The target is the putative ribonuclease YeeF from Lachnospiraceae, possibly a single domain of it. The site is a surface of strands and adjoining loops that mixes acidic, polar and aromatic side chains, and the binder is an antibody Fv.

Target sequence: MVPNGTVPALNPPYLPGQYTEYLAAVQGWAQQALPGGGSGIEGGTLTAQKVFTDNPFDEAGNLRSNIKYQTGEFKYNYETDANGRISNWNTDNLQLTERDGRLNYNSNSPGKIEGDHAGHLAGDRFGGSPELDNIVSQSQNVNLSQYKKIENQWAKAISEGKEVTVNVDIKYDGDGLRPIEFNVEYTIDGDFFSQSILN

Starting design: VH: QVQLVQSGAEVKKPGASVKVSCKASGYTFLSYSIHWVRQAPGQGLEWMGYIRLSTGHVKYHQNFKDRVTMTRDTSISTAYMELSRLRSDDTAVYYCARRDGYDRGPRLLDYWGQGTTVTVSS VL: DIVMSQSPSSLSASVGDRVTITCKSSQSLSTVNKGKNSLAWYQQKPGKSPKLLIYWGRILESGVPDRFSGSGSGTDFTLTISSLQPEDFATYYCQQALKGYTFGQGTKLEIK

All structures here are computed, and every outcome reflects a prediction about the interface rather than a measured affinity. HC and LC mark the binder's heavy and light chains, each numbered sequentially rather than by an antibody scheme. Each mutant is made from, and compared with, the best design so far, called the incumbent.

At the start, the second HC loop faces target E163 and D189, while HC R104 in the third loop pairs with target E79. The LC loops lie along the strands bearing target E185 and F192.

The first mutant combines HC G101N, in the third HC loop, with LC S38L, in the first LC loop. Neither original residue keeps a contact with the target. The predicted effect is positive, and this becomes the incumbent. LC L38 rests against target F192, while HC N101 only grazes target D92. As the pose shifts, HC Y50 gains a hydrogen bond to the backbone of target G190, and LC K36 forms a salt bridge with target E185. Covering an aromatic ring with leucine is a plausible benefit, but neither swap can be credited alone.

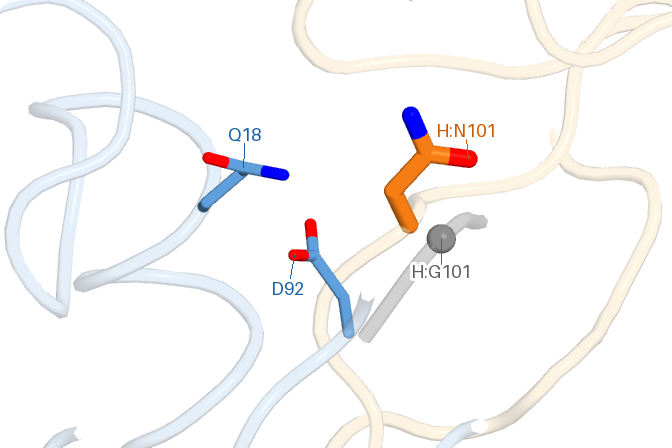
HC G101N near target Q18 and D92, with the old side chain in gray, the new one in orange and target residues in blue. Dashes in these pictures mark polar contacts in a single prediction; the discussion ignores those that don't recur across predictions.

HC S54M replaces a serine in the second HC loop that has no lasting partner on the target. It is predicted to impair binding and is not kept. The methionine finds no partner either. Instead the pose moves, and HC Y50 loses its hydrogen bond to target E163 while HC K59 engages target D191 and the backbone of D189. Any cost seems indirect, as no contact at the swapped position explains it.

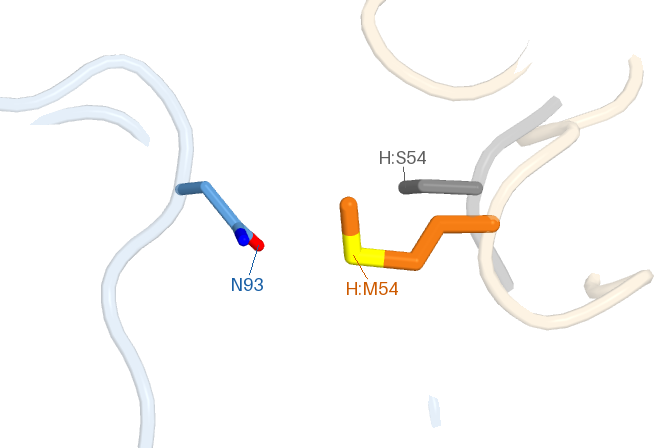
HC S54M beside target N93, with the old binder laid onto the new pose.

In the first LC loop, LC N33W puts tryptophan in place of an asparagine that hydrogen-bonds to target E185. The predicted effect is strongly negative, so asparagine stays. The ring lies against target E185 without that bond, neighbouring LC V32 comes away from target N183 and S196, and HC Y50 and K59 rearrange as in the previous mutant. The bulky indole probably keeps this loop from sitting close to the strands.

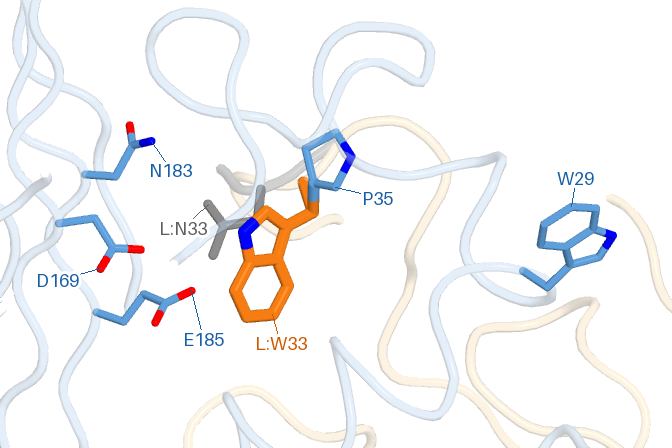
LC N33W among target W29, P35, D169, N183 and E185.

HC R107Q shortens and neutralizes a third-loop arginine that leans on target F192. This swap is predicted to impair binding, and the incumbent stands. Glutamine holds no stable contact, although HC N101 settles closer to target D92. Arginine's reach, and perhaps its charge near an acidic surface, may be what is missed.

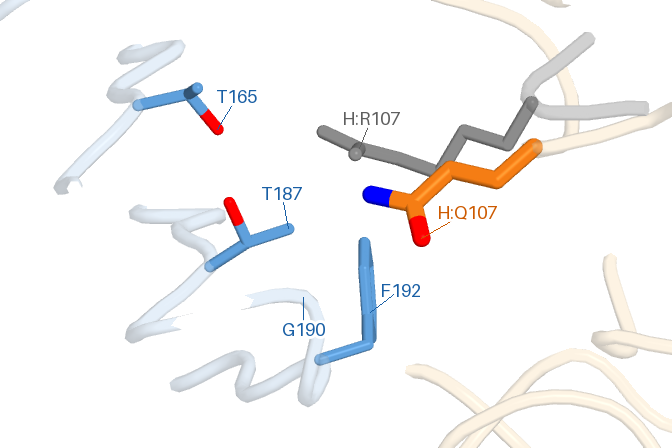
HC R107Q with target T165, T187, G190 and F192.

In the same loop, HC D103P exchanges an aspartate hydrogen-bonded to target T165 for proline. The mutant is predicted to improve binding and takes over as incumbent. Proline nestles against target N90, T91 and D92. HC R52 gains a hydrogen bond to the backbone of target D92, while the backbone of LC G100 loses its bond to target D191. A compact ring probably fits this patch and steadies the loop, and removing a negative charge near target D92 may also help.

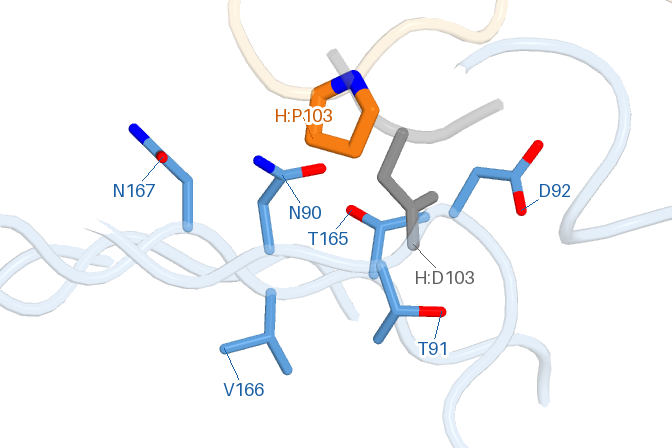
HC D103P with target N90, T91, D92 and T165.

The next mutant pairs HC T28I, at a first-loop position without a regular target contact, with HC P103R, which replaces the proline lying on target N90, T91 and D92. Together they are predicted to impair binding severely, and both are dropped. HC I28 just brushes target E21. HC R103 hydrogen-bonds to target N90 and forms a salt bridge with target D92, but HC R52 loses its own bridge to that aspartate, and HC Y50 loses its bonds to target E163 and G190. The long arginine may unsettle the neighbouring loop, though its effect cannot be separated from that of the isoleucine.

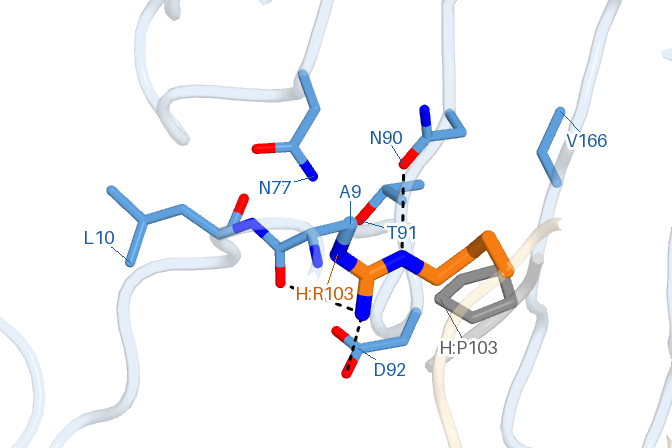
HC P103R with target N90, T91, D92 and surrounding residues.

HC N101S trims the asparagine that lightly touches target D92. Here the predicted effect is strongly negative, and asparagine is retained. Serine touches the same residue just as lightly, yet the Fv adopts a different pose. Local contacts do not account for this, so the position may matter through the shape of the loop.

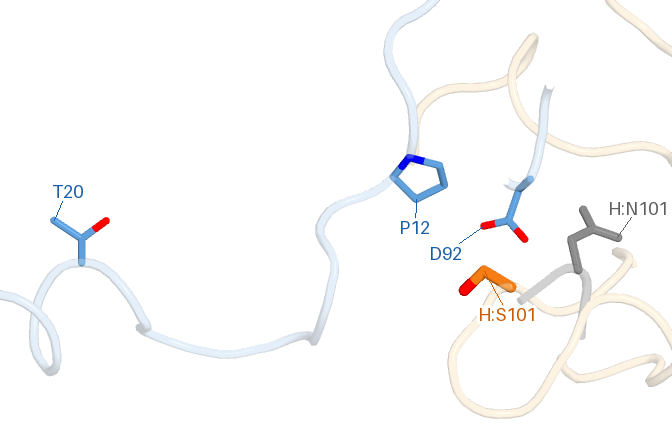
HC N101S with target P12, T20 and D92.

LC K36R keeps the positive charge of a first-loop lysine that forms a salt bridge with target E185. Predicted binding is about unchanged, and the incumbent remains. The arginine leaves target E185 and skims target I41, while HC R104 gains a salt bridge with target D169. The gain may offset the loss, or the lysine's bridge may contribute little.

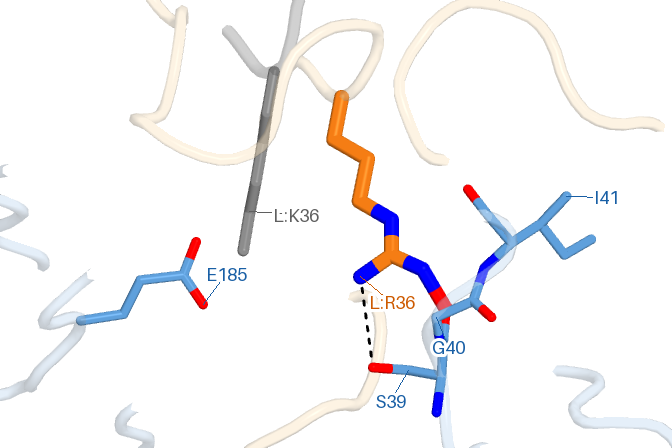
LC K36R with target S39, G40, I41 and E185.

HC S54E arrives together with LC L98A. The serine has no steady partner, whereas the leucine, in the third LC loop, lies on target F192 and shares a backbone hydrogen bond with it. The predicted effect is neutral, and neither swap is carried forward. HC E54 sits near the like charge of target D92, and LC A98 gives up the packing but keeps the backbone bond. That bond may matter more than the leucine side chain, although the paired swaps leave this uncertain.

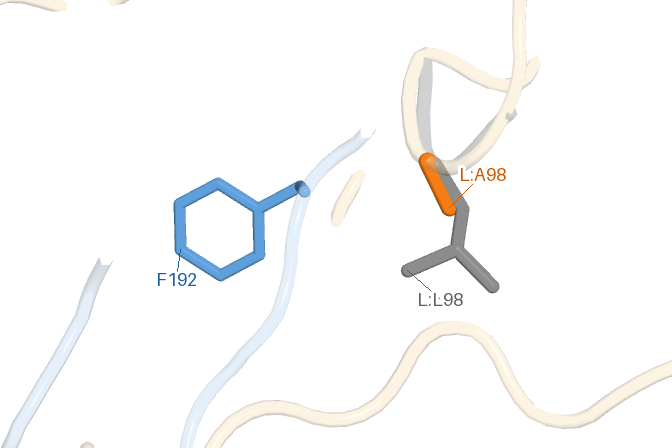
LC L98A beside target F192, with the old binder superimposed on the new pose.

HC N101D turns the amide that grazes target D92 into an acid of similar shape. It leaves predicted binding much as it was and is not adopted. Aspartate makes the same faint contact. HC T55 takes over hydrogen bonding to target E163 from HC Y50, which also releases target G190, and HC H57 slips off target K162. Since aspartate is tolerated and serine is not, shape appears to count for more than charge here.

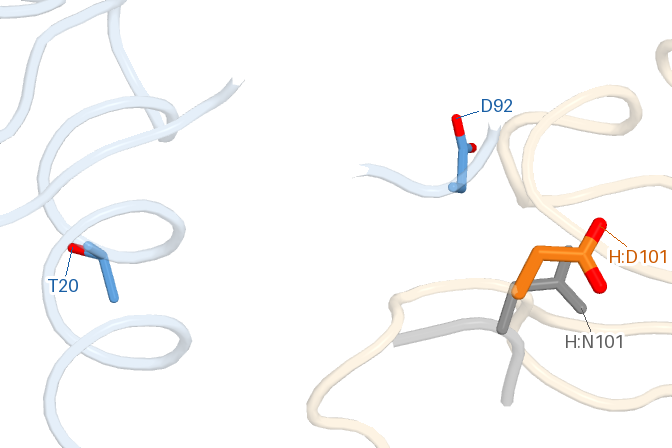
HC N101D with target T20 and D92.

HC R107N replaces an arginine that, in the present incumbent, only brushes target T187. The predicted effect is negative, so arginine is kept. Asparagine hydrogen-bonds to the backbone of target G190, while HC Y50 loses its bond there. Among other rearrangements, HC R99 pairs with target E163, HC H57 stops packing against that glutamate, and HC R52 loses its bridge to target D92. Both amides tried here fall short, which suggests that length or positive charge matters even when direct contact is slight.

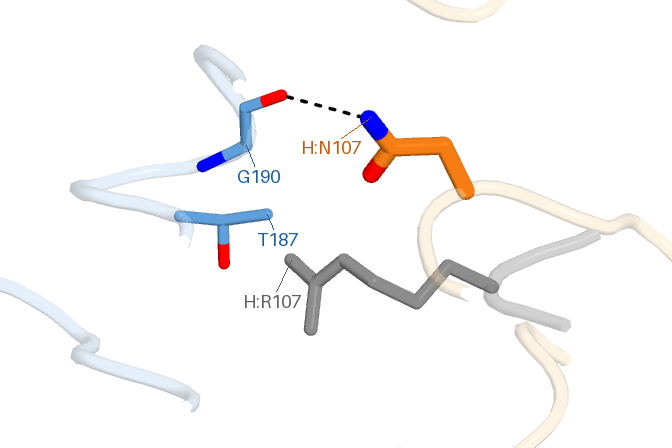
HC R107N with target T187 and G190, the old binder overlaid on the new pose.

In the second HC loop, HC R52K alters an arginine that packs against and forms salt bridges with target D92 and E163, and also hydrogen-bonds to the D92 backbone. The swap is predicted to improve binding and joins the incumbent. Lysine keeps the backbone bond and the contacts with target E163 but gives up the bridge and packing with target D92. HC N101 now rests on that aspartate, and HC R104 gains a bridge to target D169. The slimmer cation may leave the third loop more room to settle.

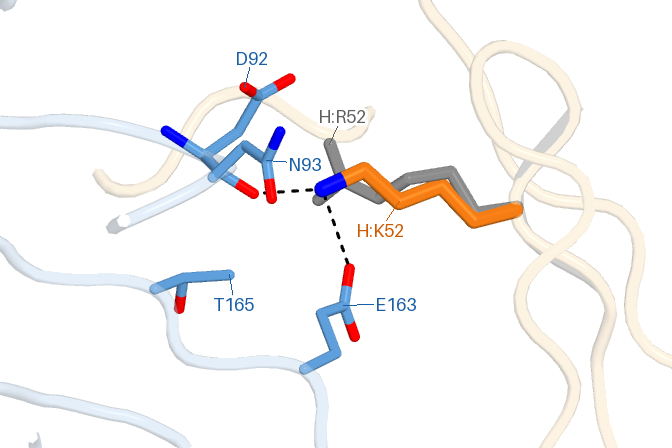
HC R52K with target D92, N93, E163 and T165, the old binder placed on the new pose.

LC Y55Q changes a framework tyrosine in glancing contact with target A25, a helix residue. No clear change in binding is predicted, and tyrosine stays. Glutamine makes no persistent contact, and HC K59 lifts away from target D189. The position seems peripheral to the interface.

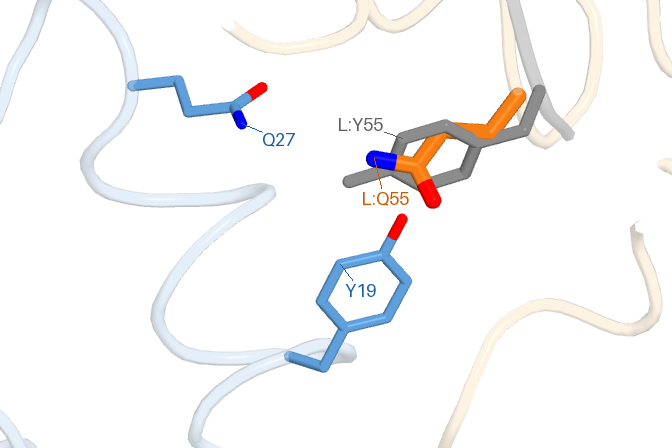
LC Y55Q with target Y19 and Q27, the old binder aligned to the new pose.

HC H57Y enlarges a second-loop histidine that lies against target K162 and E163 and hydrogen-bonds to target D189. It is predicted to impair binding greatly and is set aside. Tyrosine makes the same kinds of contact with the same residues, but in a different overall pose. The contacts alone do not explain the loss; perhaps the longer side chain can keep them only by displacing the Fv.

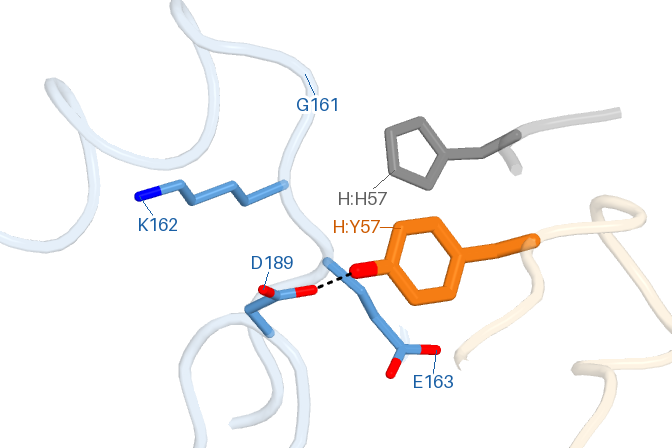
HC H57Y with target G161, K162, E163 and D189.

The best design overall carries HC R52K, HC G101N, HC D103P and LC S38L. Relative to the start, the predicted effect is strongly positive, and the interface is modelled with confidence.

Final design: VH: QVQLVQSGAEVKKPGASVKVSCKASGYTFLSYSIHWVRQAPGQGLEWMGYIKLSTGHVKYHQNFKDRVTMTRDTSISTAYMELSRLRSDDTAVYYCARRDNYPRGPRLLDYWGQGTTVTVSS VL: DIVMSQSPSSLSASVGDRVTITCKSSQSLSTVNKGKNLLAWYQQKPGKSPKLLIYWGRILESGVPDRFSGSGSGTDFTLTISSLQPEDFATYYCQQALKGYTFGQGTKLEIK

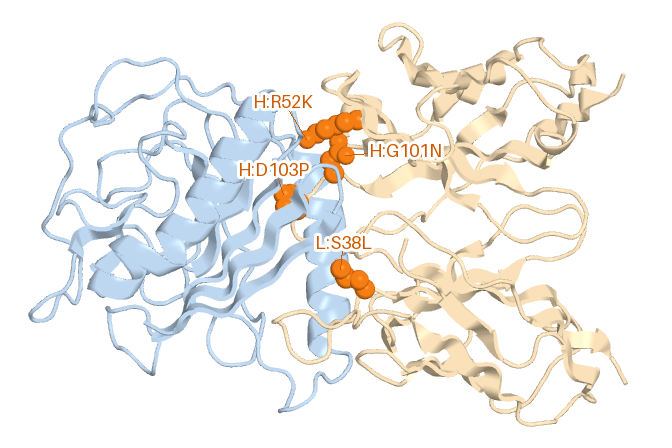
The whole final complex, with the target in pale blue, the binder in pale orange and side chains that differ from the start as orange spheres.

The predictions favor a binder that meets this target's acids with side chains of suitable size. Around target D92, E163 and D189, that means lysine at HC 52 and histidine at HC 57, supported in the model by HC Y50. In the third HC loop they favor proline at 103 against target N90 to D92, asparagine or the similarly shaped aspartate at 101, and arginine at 107 near target G190 and F192. HC Y102 on target Y14 and Y19, HC R104 bridging target E79 and D169, and LC V32 along target S194 to S196 also carry the modelled interface, though no swap tests them.

On the light-chain side, the predictions favor covering target F192, with leucine at LC 38 (tested only alongside HC G101N) and a backbone hydrogen bond from LC 98. They prefer the small asparagine to tryptophan at LC 33, which ends up against target W29, and show some latitude at LC 36, 55 and 98. They argue against tyrosine at HC 57, methionine at HC 54, serine at HC 101, shorter neutral residues at HC 107 and probably arginine at HC 103. A new hydrogen bond or salt bridge does not by itself improve predicted binding, so each swap is best judged by how the whole Fv sits afterwards.